Interviewer: What is the target?

Designer: A T9SS type A sorting domain-containing protein from Coprobacter, possibly just one domain of it. The binder is a nanobody. All structures and binding effects here are computed predictions, not measurements.

Interviewer: Both chains are numbered sequentially, without antibody numbering.

The target is: MALGLISAFNSFFTSDTKIRYTLSEDVVNANLYIYNMQGTQIKNISGLSGGAGVITINGRELKAGMYIYTLIADGKEVDTKRMILTD

The starting nanobody is: QVQLVETGGGLVQTGGSLRLSCKASGRTSDIVSIGWFRQAPGKERDFVAKILLIGGFPTYADSVKGRFTISRDNASNMVYLLMNNLKPEDTAVYYCAAREWDSGSYSGEEGFDYWGQGTQVTVSS

In silico complex, binder last:
Amino acid sequence: MALGLISAFNSFFTSDTKIRYTLSEDVVNANLYIYNMQGTQIKNISGLSGGAGVITINGRELKAGMYIYTLIADGKEVDTKRMILTD
Amino acid sequence: QVQLVETGGGLVQTGGSLRLSCKASGRTSDIVSIGWFRQAPGKERDFVAKILLIGGFPTYADSVKGRFTISRDNASNMVYLLMNNLKPEDTAVYYCAAREWDSGSYSGEEGFDYWGQGTQVTVSS
């Protein structure tokens, strides 16, 4: 069984990006970090817990471009993916 | 094609320290993380530590937290494992491994695509 999974998709209607995640139910605390390709932390979404959830990134919060998003659960990196944000 | 070469293994007494090095070469632009695994005789290979190449976030197995430190040097494509306060239980062949983008990233060894030849670490009483 996987400890955590993430995937992202854009909504054409709102320009929002939604990031779905699934974590093992025993996870106490988790964060989703977003980095630019140079390694600078752009966002930290905290307070995630075990189970499934959806995070919405407003289309105006980030410039168009390529980003890394990584799920950290109880101090451990469990999934990291790339995403492209468009205008 | 990524090649990984480990160095720095050896014999050390309990309580001692070693620093392992992993040099990555070849098509390294496709690598999301580099990590260390170890295998003792007669045992399965165990996760030790890994580091994200973008952002630099380290992850450690519980058995080595506080004693081992993983780090990287961006300029040289080197990843290091500093092992302090070594115990006989740390005796193993240590392997450097690399994970490509689009591999499984949420499981132990799963998703690590490239492996080095290994370097022996022996911790004596």

Where is the site?

Designer: Mostly on target strands, where Ile68, Thr70 and Ile72 offer nonpolar surface beside a charge-rich stretch from Lys76 to Arg82. The binder approaches chiefly with CDR2 and CDR3.

Interviewer: The first step mutates the binder's CDR2 with I54G and F57H. Ile54 packs against target Met37 and Ile68, and Phe57 against target Ile72, Gly75 and Lys76. What happens?

Designer: The modelled interaction gets much weaker, with no reliable pose. Glycine has no side chain and histidine is more polar, so two hydrophobic contacts probably suffer together.

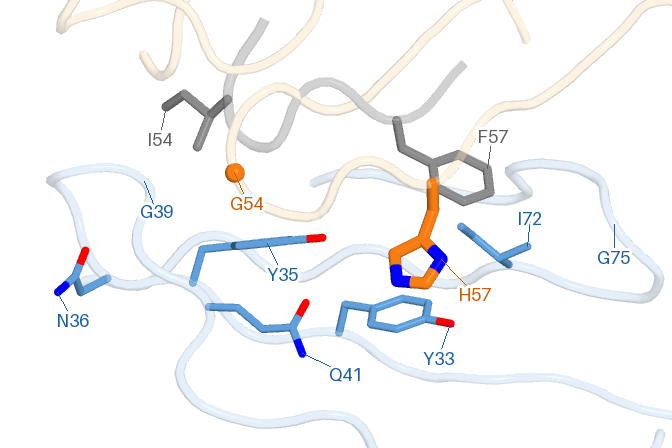
I54G and F57H near target Tyr35 and Ile72, with old side chains gray, new ones orange and target residues blue. Here and below, any dashes link polar atoms that lie close in one sampled model; the text follows the consensus of the predictions, so the two can differ.

Interviewer: What about G55L with F57M? In CDR2, Gly55 only grazes target Tyr35 and Gly39, while Phe57 covers its patch around target Ile72.

Designer: That weakens the modelled interaction. Leu55 reaches target Tyr35, but Met57 keeps only target Ile72, and binder Leu52 loses two contacts. Flexible methionine may substitute poorly for a flat ring.

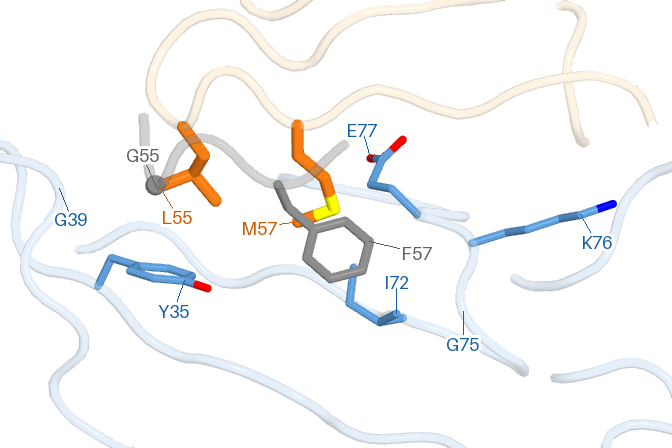
G55L and F57M near target Tyr35 and Ile72.

Interviewer: Next come L52S and S105F. Leu52, in CDR2, rests on target Thr70, Glu77 and Thr80; Ser105, in CDR3, brushes target Asp79 and Lys81.

Designer: The modelled interaction is far weaker, and the binder has no dependable placement. Serine may leave a gap where leucine fits, though phenylalanine could also crowd the interface.

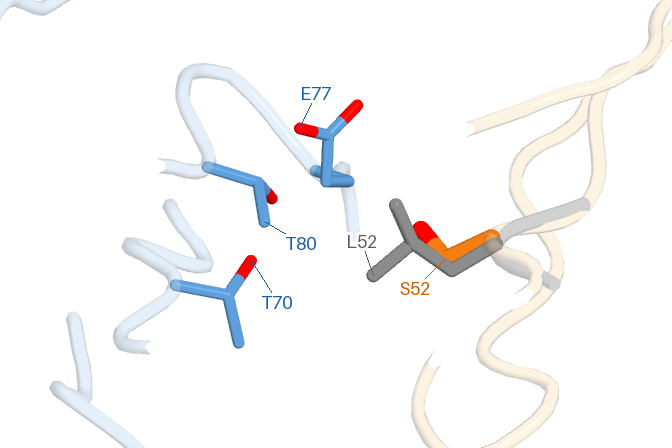
L52S on the earlier pose, by target Thr70, Glu77 and Thr80.

Interviewer: And D102N with Y106E, both in CDR3? Asp102 hardly meets target Arg82, and Tyr106 lies against target Leu5.

Designer: A large weakening of the modelled interaction follows, without a trustworthy pose. Glutamate replaces aromatic packing with negative charge near the target's acidic residues, a plausible penalty.

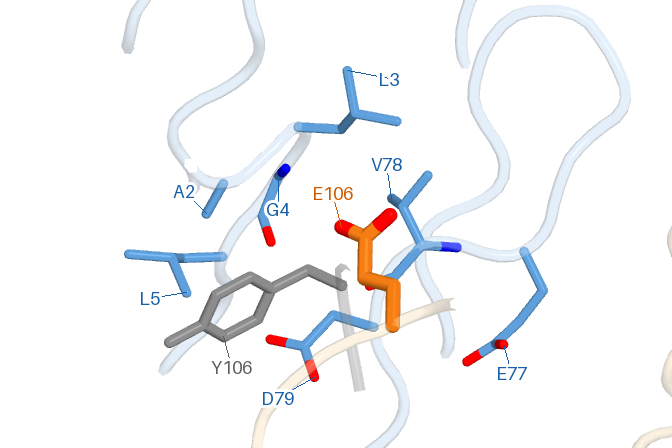
Y106E on the earlier pose, near target Leu5, Glu77 and Asp79.

Interviewer: Then G55N and D113A. Gly55 skims target Tyr35 and Gly39, and Asp113, in CDR3, has no lasting target contact.

Designer: The modelled interaction gets stronger, and the incumbent, the best design so far, takes both mutations. Asn55 packs against and hydrogen-bonds to target Tyr35, while binder Ile54 picks up target Gly39. Ala113 still makes no steady contact. Asparagine is the likelier contributor, but the pair is never separated.

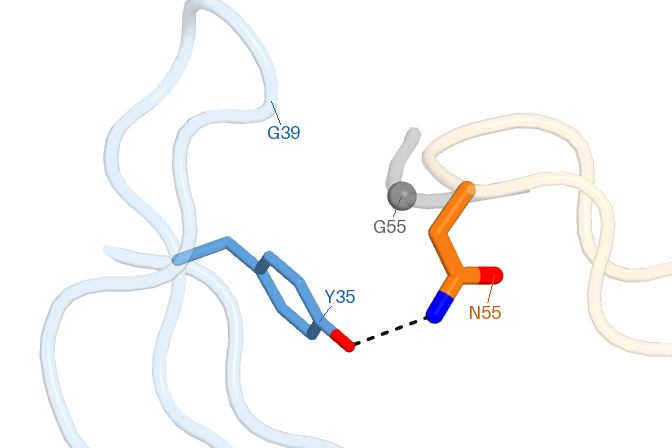
G55N beside target Tyr35 and Gly39.

Interviewer: On that incumbent, what do V32A and Y106N do? Val32, in CDR1, packs against target Thr80, and Tyr106 now just brushes target Val78.

Designer: They leave the modelled interaction much weaker. Ala32 loses its contact and the pose shifts. Asn106 hydrogen-bonds to target Glu77, but binder Lys50 and Thr59 lose their bonds to that residue's backbone. The new bond apparently cannot compensate.

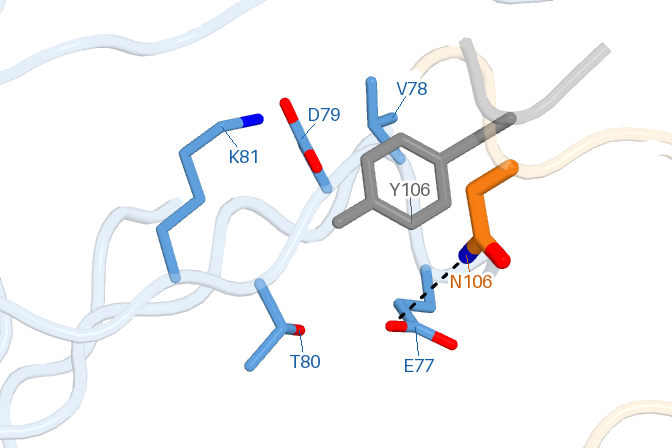
Y106N near target Glu77 and Val78.

Interviewer: Now K50R and L52R, in CDR2. Lys50 holds target Glu77 through packing, a salt bridge and a backbone hydrogen bond; Leu52 sits against the same residue and target Thr70 and Thr80.

Designer: The modelled interaction weakens sharply, and no convincing pose emerges. Arginine preserves the charge at 50, but two bulky cations may not fit around one glutamate.

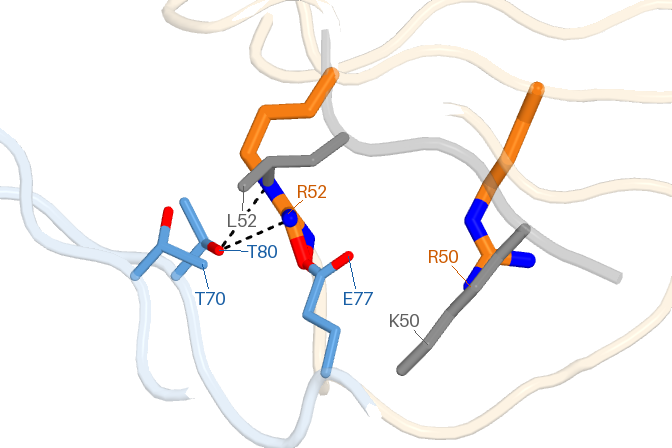
K50R and L52R around target Glu77.

Interviewer: Take W101K with S107R, in CDR3. Trp101 spans target Ile68, Thr80, Lys81 and Arg82, whereas Ser107 hardly reaches target Leu3.

Designer: The result is a far weaker modelled interaction with an uncertain pose. Lysine probably sacrifices broad ring packing while bringing positive charge toward two basic target residues.

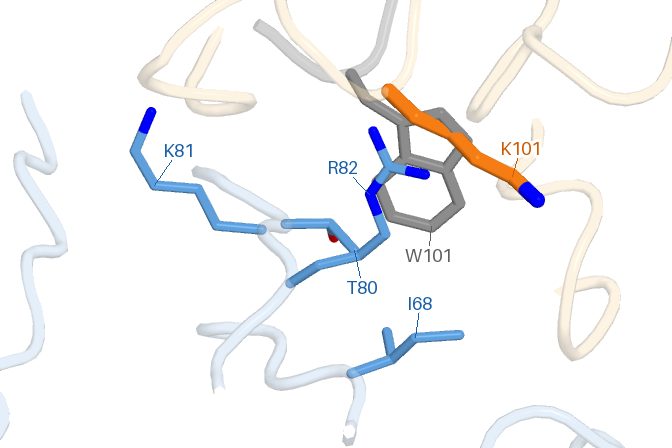
W101K on the earlier pose, by target Ile68, Lys81 and Arg82.

Interviewer: How about L52S with Y106W? Leu52 meets target Thr70, Glu77 and Thr80, and Tyr106 grazes target Val78.

Designer: Much weaker is the verdict on the modelled interaction, with no reliable placement. Keeping 106 aromatic is not enough, perhaps because serine again removes leucine's packing.

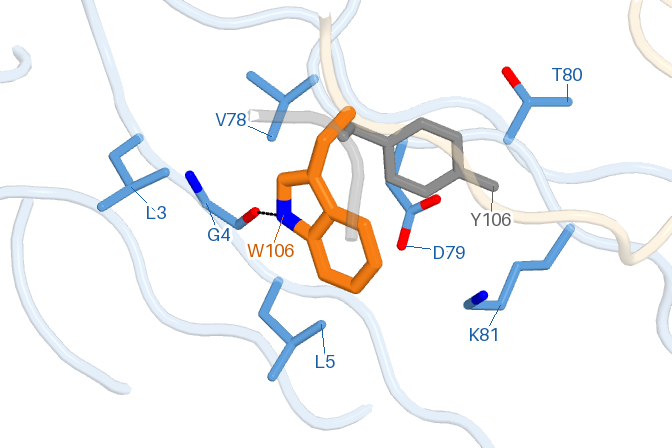
Y106W near target Leu5 and Val78.

Interviewer: Next are F57I and W101Y. Phe57 now touches target Ile72, Gly75, Lys76 and Glu77; Trp101 stretches from target Ile68 to Arg82.

Designer: The modelled interaction gets weaker. Tyr101 keeps tryptophan's partners, but Ile57 retains only target Ile72. Binder Asp30 gains a salt bridge to target Arg82, while binder Lys50 and Thr59 lose their backbone bonds to target Glu77. The smaller side chains may let the binder settle differently.

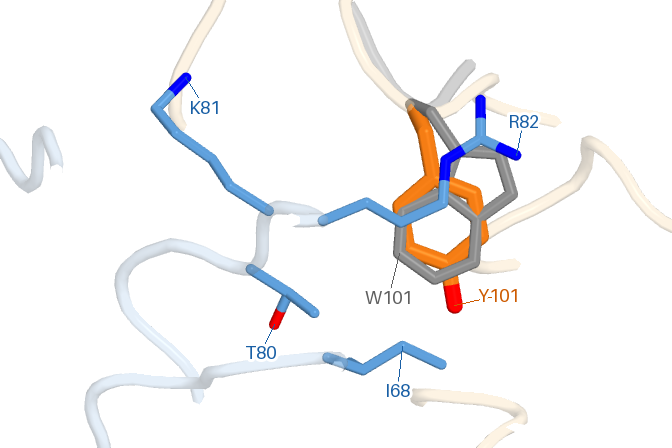
W101Y against target Ile68, Thr80, Lys81 and Arg82.

Interviewer: What of L52Y and Y106M? Leu52 nestles by target Thr70, Glu77 and Thr80, with Tyr106 just reaching target Val78.

Designer: The modelled interaction becomes far weaker, leaving no credible pose. Tyrosine may be too large for leucine's space.

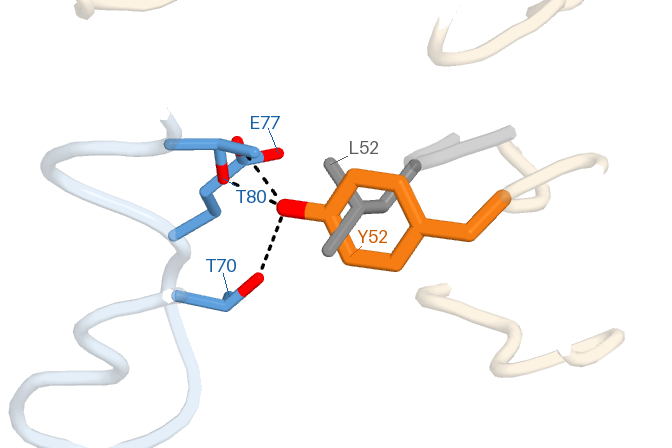
L52Y by target Thr70, Glu77 and Thr80.

Interviewer: And L52Y with Y106N, starting from those same contacts?

Designer: Again the modelled interaction is much weaker and the pose unresolved. That fits crowding at 52, although both pairs also remove Tyr106.

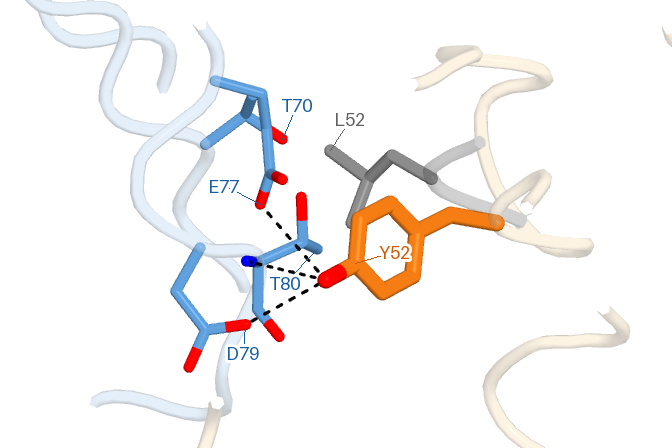
L52Y near target Glu77, Asp79 and Thr80.

Interviewer: Then K50L and P58A, in CDR2. Lys50 bonds to target Glu77, and Pro58 skims target Gly75.

Designer: These greatly weaken the modelled interaction, and no firm pose remains. Leucine can supply neither the salt bridge nor the hydrogen bond, and losing proline may loosen the loop.

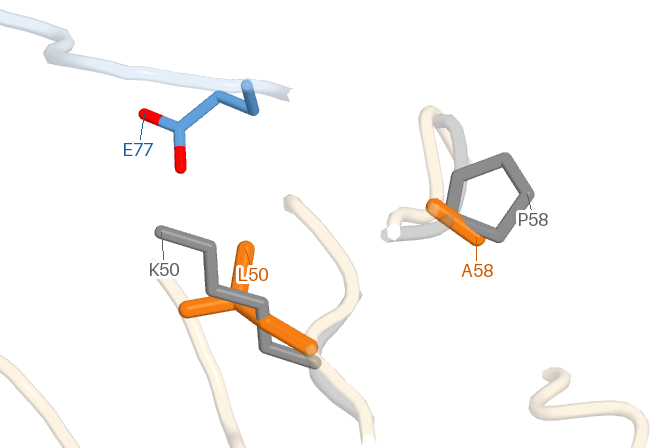
K50L and P58A on the earlier pose, with target Glu77.

Interviewer: Consider T59H with W101Y. Thr59, in CDR2, packs against target Lys76 and bonds to the target's Glu77 backbone; Trp101 covers target Ile68 and Thr80 through Arg82.

Designer: The modelled interaction comes out weaker. His59 keeps the packing but not the bond, and Tyr101 loses target Thr80. Binder Asp30 again pairs with target Arg82, but binder Lys50 and Asp62 lose their salt bridges to target Glu77 and Lys76, respectively. Disruption of that polar network probably explains the decline.

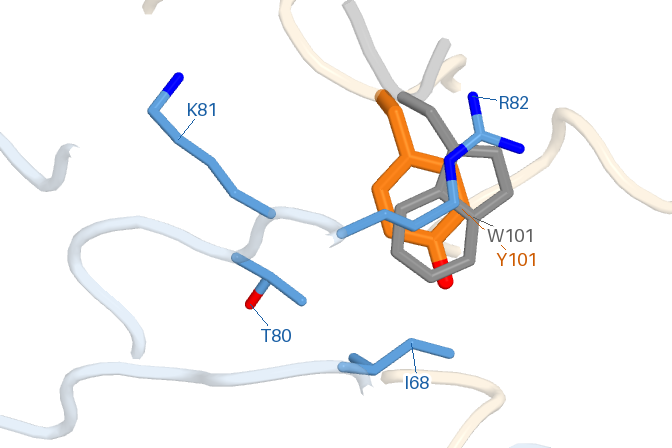
W101Y beside target Ile68, Thr80, Lys81 and Arg82.

Interviewer: What about N55L and W101Q? Asn55 packs against and bonds to target Tyr35, and Trp101 lies across its patch around target Lys81.

Designer: They make the modelled interaction far weaker, with no dependable pose. Leucine cannot keep the hydrogen bond, and glutamine probably covers too little of tryptophan's patch.

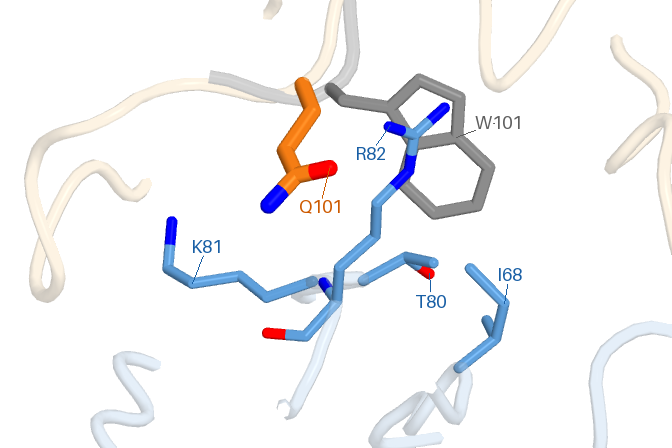
W101Q by target Ile68, Thr80, Lys81 and Arg82.

Interviewer: Now L52S with D102S. Leu52 contacts target Thr70, Glu77 and Thr80, while Asp102 only brushes target Arg82.

Designer: The modelled interaction weakens markedly, and the placement is uncertain. Ser52 has now fared poorly with three different partners, which suggests that leucine's packing matters.

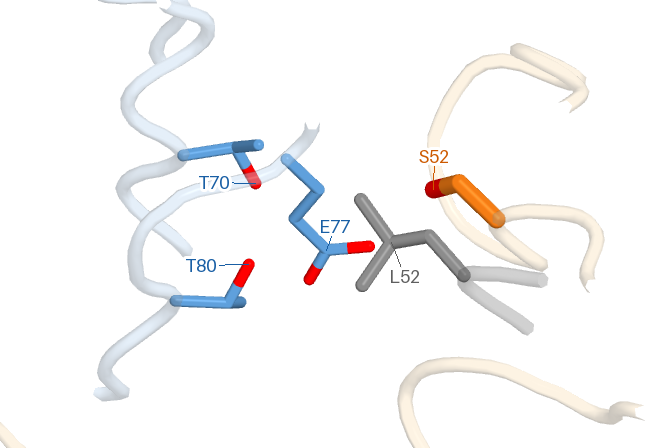
L52S beside target Thr70, Glu77 and Thr80.

Interviewer: And W101Q with Y106R? Trp101 packs on target Ile68 and Thr80 through Arg82; Tyr106 lightly touches target Val78.

Designer: This gives a much weaker modelled interaction and no trustworthy pose. CDR3 loses two aromatic rings, and Trp101's broader contact makes it the likelier cause.

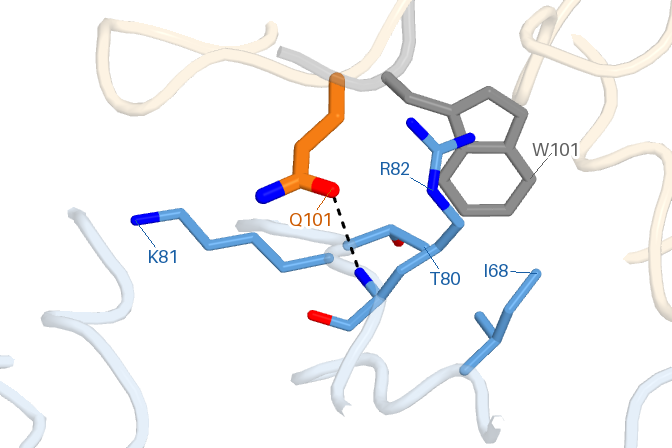
W101Q near target Ile68, Thr80, Lys81 and Arg82.

Interviewer: What do V32H and G108Y do? Val32 leans on target Thr80, and Gly108, in CDR3, makes no steady contact.

Designer: The modelled interaction gets far weaker, without a settled pose. Histidine may fit valine's space poorly, or the loop may need glycine's flexibility.

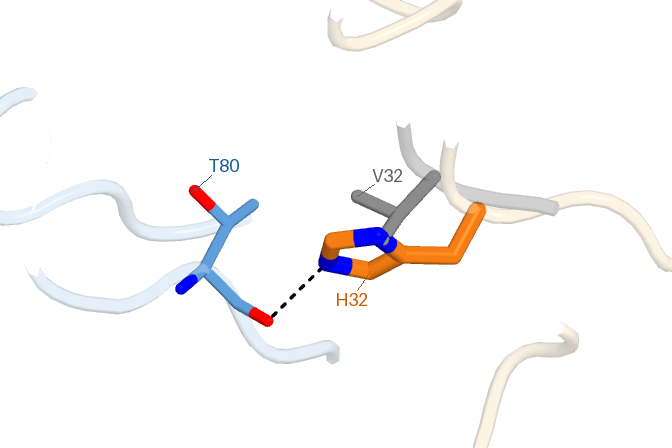
V32H beside target Thr80.

Interviewer: Then N55T and G104K. Asn55 packs against and hydrogen-bonds to target Tyr35, and Gly104, in CDR3, grazes target Lys81.

Designer: The modelled interaction grows stronger, so both mutations enter the incumbent. Thr55 packs against target Tyr35 without the hydrogen bond, and Lys104 only brushes target Leu5. Binder Ile54 trades target Gly39 for Met37, while binder Phe57 loses target Gly75 and Lys76. These contacts do not clearly explain the gain.

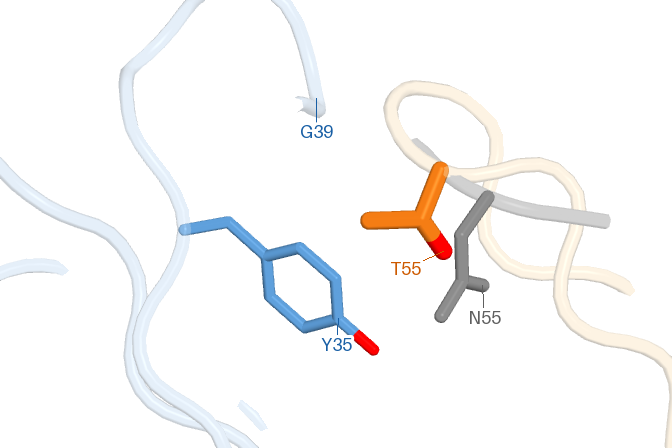
N55T beside target Tyr35 and Gly39.

Interviewer: Which design is best overall?

Designer: That last incumbent, carrying G55T, G104K and D113A relative to the start. Its modelled interaction is far stronger than the original's, with moderate confidence in the interface.

Its sequence is: QVQLVETGGGLVQTGGSLRLSCKASGRTSDIVSIGWFRQAPGKERDFVAKILLITGFPTYADSVKGRFTISRDNASNMVYLLMNNLKPEDTAVYYCAAREWDSKSYSGEEGFAYWGQGTQVTVSS

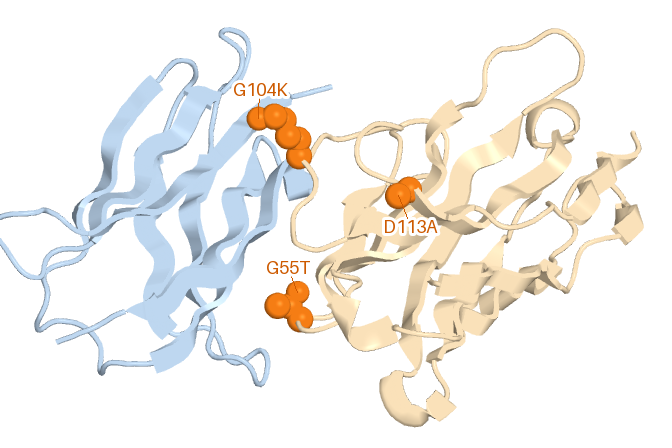
The final complex, target pale blue and binder pale orange, with side chains changed from the start as orange spheres.

Interviewer: What does this target want from a binder?

Designer: The predictions favor a polar network around target Glu77, with salt bridges from binder Lys50 and Arg99 and backbone hydrogen bonds from binder Lys50 and Thr59. Nearby, binder Asp62 pairs with target Lys76.

Around that, they favor well-fitted nonpolar side chains on the binder: valine at 32, leucine at 52, isoleucine at 54, phenylalanine at 57 and tryptophan at 101. A modest polar residue at 55, threonine or asparagine, suits target Tyr35. Binder Tyr106, which finally packs against target Leu3, also seems worth keeping.

They disfavor shrinking or enlarging Leu52, replacing the aromatic residues, and gaining new contacts at the expense of the bonds to target Glu77. Because every step pairs two mutations, these preferences remain inferences.